Side-chain substitutions in a minibinder directed at a thaumatin-like protein

The binder covered a surface of strands and adjoining loops on a thaumatin-like protein from Pentapetalae, where aromatic side chains lay beside acidic ones. It had 65 residues in three helices and initially met this surface mainly through helix 1.

Target sequence: MRIRPVARFTSHGDCNGLLQCQAFGQPPNTLVEYALNQFNNIDFYDISLVDGFNVPMDLSPVSGKCRGVRCATDINAQCPNQLRSPGGCNNPCTVFKTDQYCCNSGNCAPTDFSRFFKQRCPDAYSYPQDDQTSTFTCPGGTNYRGQDPLFARAAVKYPEKVRFISISSPEALSSFL

Starting binder sequence: MDPDALLLFQFWKAMRRAARSEDPLKTLERIKERIDRKIKSPEAKKILEKLYEEKKEIFEEEEKQ

Computed backbone of the complex, before any changes:
Amino acid sequence: MRIRPVARFTSHGDCNGLLQCQAFGQPPNTLVEYALNQFNNIDFYDISLVDGFNVPMDLSPVSGKCRGVRCATDINAQCPNQLRSPGGCNNPCTVFKTDQYCCNSGNCAPTDFSRFFKQRCPDAYSYPQDDQTSTFTCPGGTNYRGQDPLFARAAVKYPEKVRFISISSPEALSSFL
Amino acid sequence: MDPDALLLFQFWKAMRRAARSEDPLKTLERIKERIDRKIKSPEAKKILEKLYEEKKEIFEEEEKQ
């Protein structure tokens, strides 16, 4: 088994002109995270707000039985003052940098700030330990449709072997509602 | 869902987030300790240890800069 097999997908949405598909973004960034066919022929995927929110996101498997994930509410307009930024709504980890919010110990609980994000995007990570409601799976080899605005590429600080998937047949993106 | 597969994804994401901490190498070592305690499958552990070494190399290179 290859440790990090890369599924073959065509990129769509002009990632060349969008160097924002780079692993490194400046928070706040809505994230799409995935690991394809890593173990037991399973793909994992999520939308994550642990680096904050800037734009809405919809990630949909195109084959049958897997659940899509979506975060399409107006978080920016409702962002708590302490988390506001010109680029969007920061996660408290970015602002305060404490273990309570960043969870570097691996032992943290929801907070009032994470509940703000979770209430608005129940499918997305609101804090680092939010796995039970926020990680989704498909069988390995599944194709995905990403219906993100051009501004909504997830940022990964270290872009080694994980990539964002944009499926070659995008629908009109006004369907975030 | 296979619990070892889920833990693999969770630890991979934790290692990615370690880069945002104030001390990425220290955080990465704490994650390695959790992997050693929680991962039962030798195959999953081997995958995660390889990912750990890749991240460690990256973080060490960044500290030199």

All structures and outcomes below were computed, and no affinity was measured. Each mutant was compared with the parent sequence, the best binder up to that point, and its substitutions were carried forward only where stated.

(1) K13F with K50V was predicted to make binding weaker. In helix 1, K13 had formed a salt bridge with target D46 and a hydrogen bond with target Y125, which phenylalanine cannot reproduce. K50, in helix 3, had lacked a stable contact. Loss of K13 was thus the likelier cause, although the mutant could not be placed reliably.

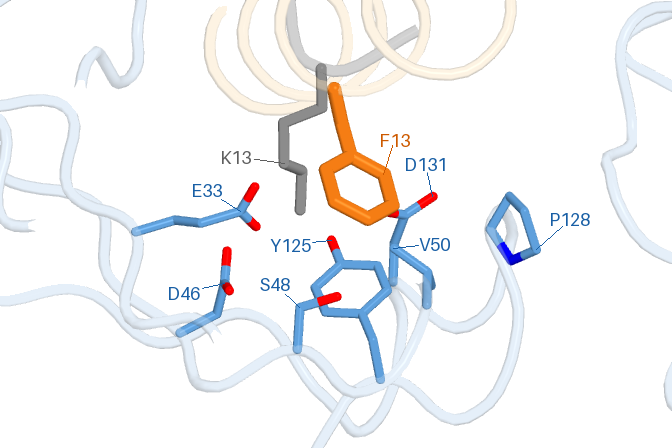
K13F near target E33, D46 and Y125, with the old side chain gray, the new one orange and target residues blue. Only one of the repeated predictions is pictured each time, with dashes for its possible hydrogen bonds; some don't hold up in repeat predictions, and the text doesn't count them.

(2) Per the model, M1V, F9Y, R20Q and T27V together probably boosted affinity. In helix 1, Y9 kept the ring's packing against target A35, F44 and T135 and added hydrogen bonds to target D46 and the E33 backbone, plausibly explaining the gain. V1 and Q20 largely gave up their predecessors' contacts, while V27 in helix 2 stayed against target N104. This mutant became the parent sequence.

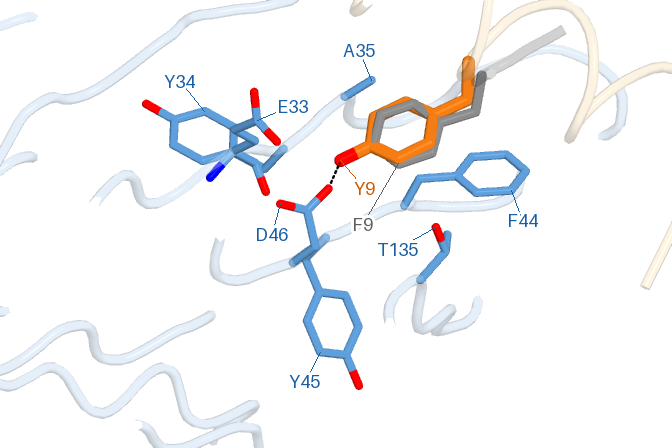
F9Y among target E33, A35, F44, D46 and T135.

(3) With A5S and R17V, the target was expected to be held more weakly. In helix 1, S5 still lay against target F39 and F44 and added a hydrogen bond to the F39 backbone, but V17 only grazed target P128, where arginine had packed. Either a hydroxyl among aromatic rings or the shorter side chain may have been costly.

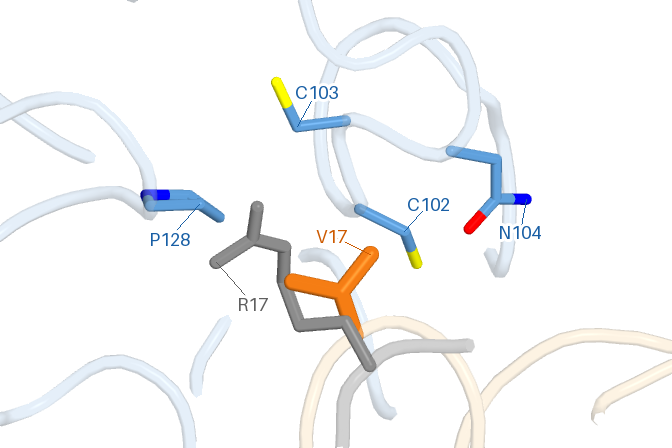
R17V beside target C102, C103, N104 and P128.

(4) Here R16I with R17V lowered predicted binding. R16 in helix 1 had paired with target D51 and rested on target F164, whereas I16 merely brushed target F9, and V17 found no lasting partner. Short nonpolar groups seemed poor replacements for arginines near an acidic loop.

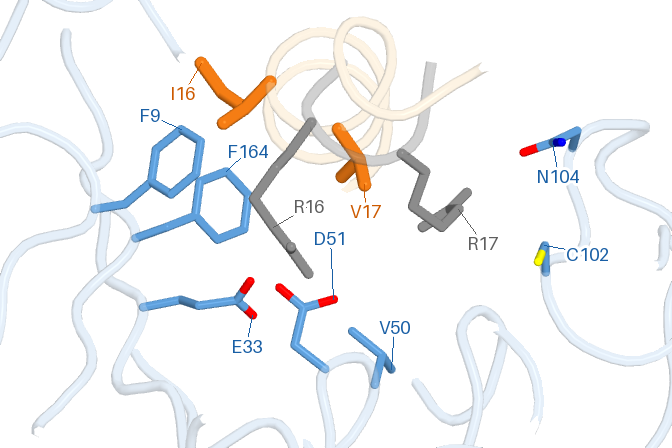
R16I and R17V near target F9, D51 and F164.

(5) Modelled binding under V1M, L8N, Y9W and E43Q was impaired. W9 packed broadly and hydrogen-bonded to target T135, but lost both of tyrosine's hydrogen bonds. N8 in helix 1 left target F39 to bond with target Q38, and Q43 in helix 3 also left that ring. M1 regained target F44 while L6 lost it. Extra bulk apparently did not offset these losses.

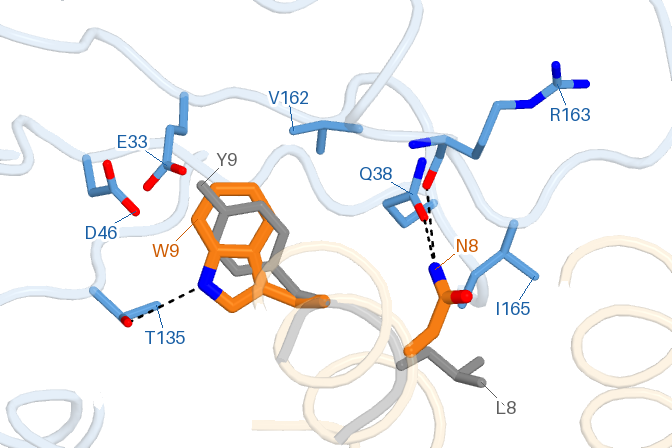
Y9W and L8N with target E33, Q38, D46 and T135.

(6) Introducing D2L and R17I gave looser computed binding. In the N-terminal loop, L2 forfeited a hydrogen bond to target N40, although I17 packed against target C103 and P128. Every mutant lacking R17 had fared worse, suggesting a preference for arginine, but each had also carried another substitution.

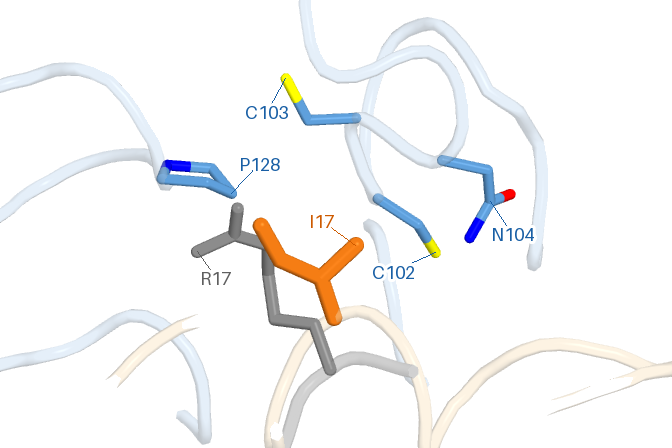
R17I beside target C103 and P128.

(7) On this prediction, L8A with Y9H made binding weaker. A8 still touched target F39, and H9 lay against target F39 and F44 without tyrosine's hydrogen bonds. The binder shifted, and K13 lost its bond to target Y125. Histidine was perhaps too short to reach tyrosine's polar partners.

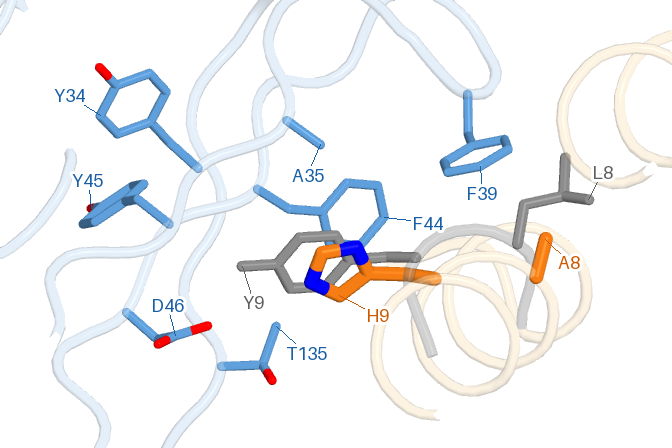
Y9H and L8A near target F39, F44 and D46.

(8) According to the model, A5G with Y9R probably lowered affinity. R9 formed a salt bridge with target D46 but kept only target F44 of tyrosine's packing partners, and G5 scarcely reached target F39 and F44. Charge pairing seemed insufficient compensation, and glycine may also have destabilized the helix.

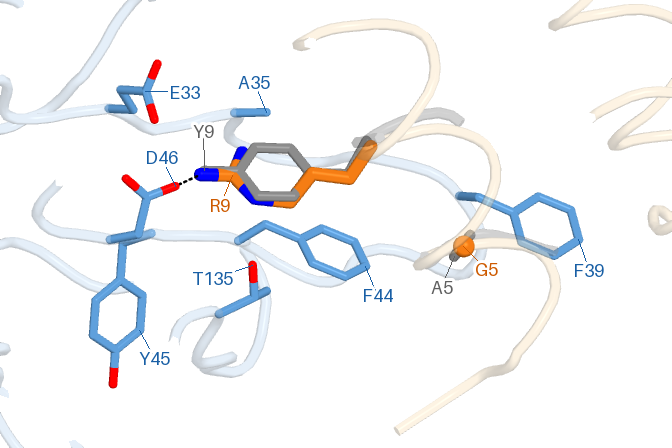
Y9R and A5G with target F39, F44 and D46.

(9) With W12L and L51H, the target was expected to be held more tightly. In helix 1, W12 had packed against target Y34, R163 and F164, whereas L12 met target I167. H51 gave helix 3 a new contact with target S168. The smaller leucine may have let the binder resettle, since K13 and R16 gained target I167 and I165, respectively. Both substitutions were kept.

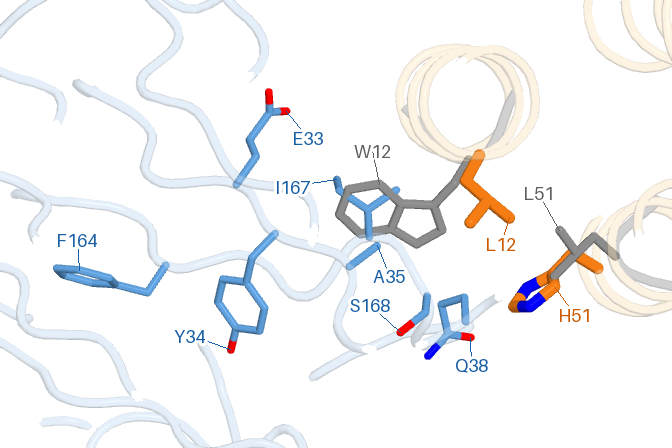
W12L and L51H near target Y34, F164, I167 and S168.

(10) Here D2A with L6R raised predicted binding. A2 lost the hydrogen bond to target N40, and R6 in helix 1 retained target F44 but not T135. These contacts did not explain the improvement. Both substitutions entered the parent sequence.

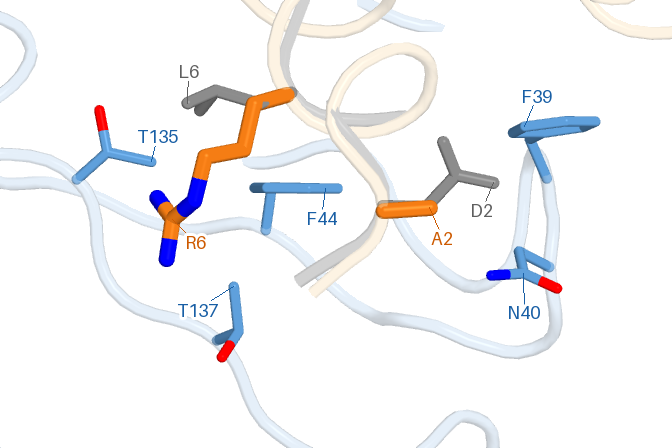
L6R and D2A beside target N40, F44 and T135.

(11) Computed binding under A2D and Q10R was severely impaired. D2 recovered its bond to target N40, and R10 in helix 1 turned packing against target D131 into a salt bridge. However, the binder moved, and V1, R6 and K13 lost target I42, F44 and I167, respectively. That lost packing may have outweighed the polar gains.

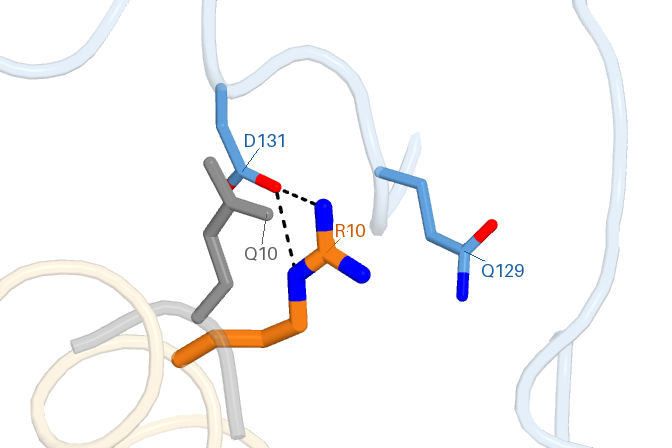
Q10R beside target Q129 and D131.

(12) Introducing A5L, Q10N, Q20L and E54P gave much looser predicted binding. No dependable arrangement of the complex emerged, so the cause was uncertain. Leucine may have crowded target F39 and F44, where A5 had fitted, and proline may have disrupted helix 3.

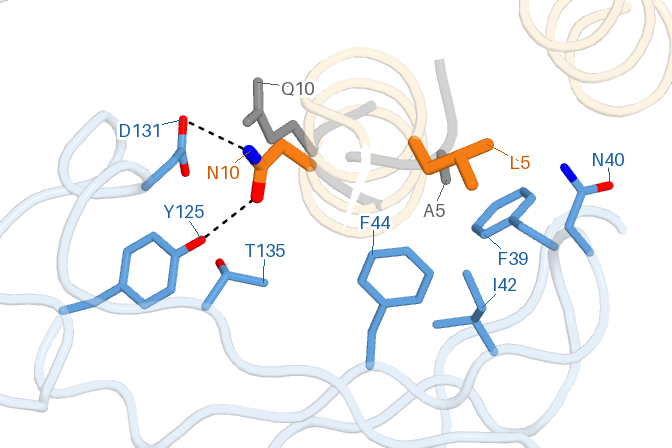
A5L and Q10N near target F39, F44 and D131.

(13) Y9L with Q10A was predicted to make binding far weaker. L9 touched only target F44 and I167, without either hydrogen bond, and A10 hardly reached target D131. Alongside the other replacements at binder position 9, this suggested that both the ring and its hydroxyl mattered.

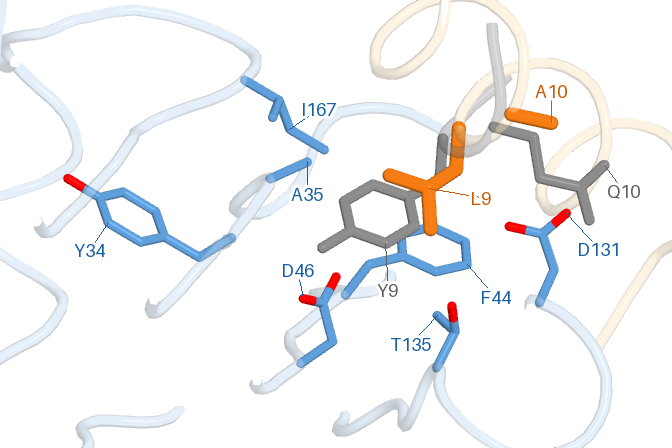
Y9L and Q10A with target F44, D46, D131 and I167.

(14) Per the model, L8F, Q10R, E43R and A44L together probably boosted affinity. F8 spanned target F39 and F44, where leucine had reached only the former, and R10 packed against target Q129 and paired with target D131. In helix 3, R43 exchanged target F39 for a hydrogen bond to target N40, while L44 remained on that ring. Given mutant 11, the value of R10 may have depended on its companions. All four were carried forward.

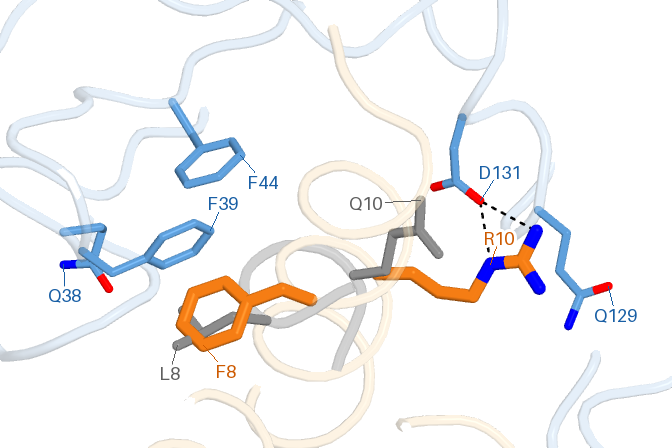
L8F and Q10R with target F39, F44, Q129 and D131.

(15) With L12F and H51I, the target was expected to be held more weakly. F12 met target A35 instead of I167, and I51 lost target S168. Y9 and K13 also parted from target I167, supporting the inference that engaging this loop was useful.

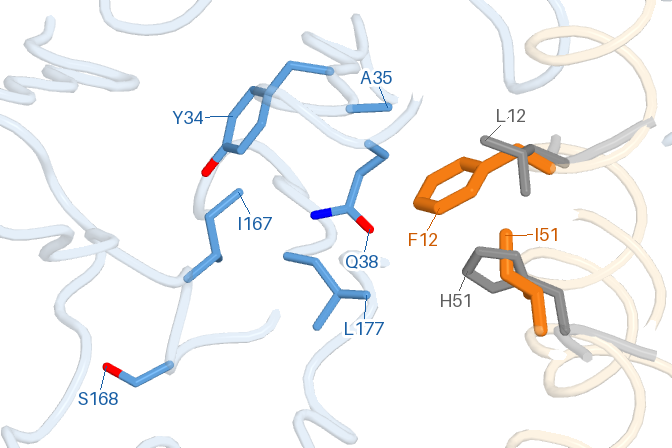
L12F and H51I near target A35, I167 and S168.

(16) Here A5W, R10T, R34E and E62Y sharply lowered predicted binding. T10 replaced the salt bridge to target D131 with a hydrogen bond, and E34 in helix 2 lost target G106. W5 spread onto target F39 and T137, possibly displacing V1, which lost target F136 and T137. New contacts from Y62 in helix 3 to target L18 and Q20 apparently did not compensate.

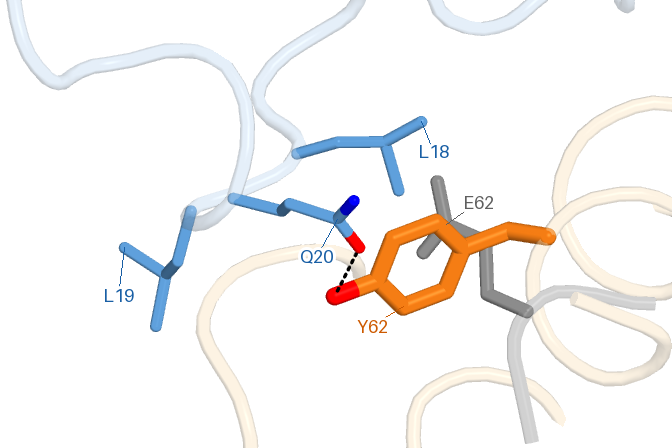
E62Y beside target L18, L19 and Q20.

Mutant 14 was the best design overall, with predicted binding far better than at the start and a confidently modelled interface. It carried M1V, D2A, L6R, L8F, F9Y, Q10R, W12L, R20Q, T27V, E43R, A44L and L51H.

Final binder sequence: VAPDARLFYRFLKAMRRAAQSEDPLKVLERIKERIDRKIKSPRLKKILEKHYEEKKEIFEEEEKQ

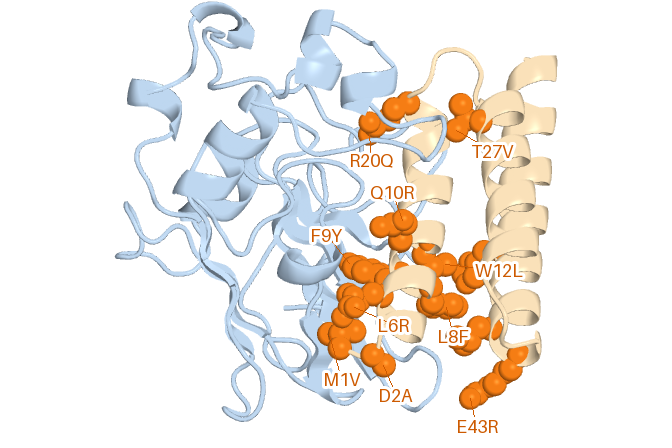
The final complex, with the target pale blue, the binder pale orange and side chains differing from the start as orange spheres.

Because substitutions always came in groups, the preferences at single positions remained inferences. The predictions favored an interface carried by helix 1 and centered on Y9, whose ring packed against the strands while its hydroxyl reached target E33 and D46. Around it they favored a small A5 and an aromatic F8 at the target's F39 and F44 patch, a medium-sized aliphatic L12 against target I167, and H51 beside target S168. Long basic side chains suited the flanks: K13 at target E33 and D46, R17 at target D51, R16 along target I165 and I167, and, in the final context, R6 and R10 near target D131. The predictions disfavored mutants that replaced Y9 or A5, put an aromatic ring at binder position 12, or exchanged K13, R16 or R17 for nonpolar residues.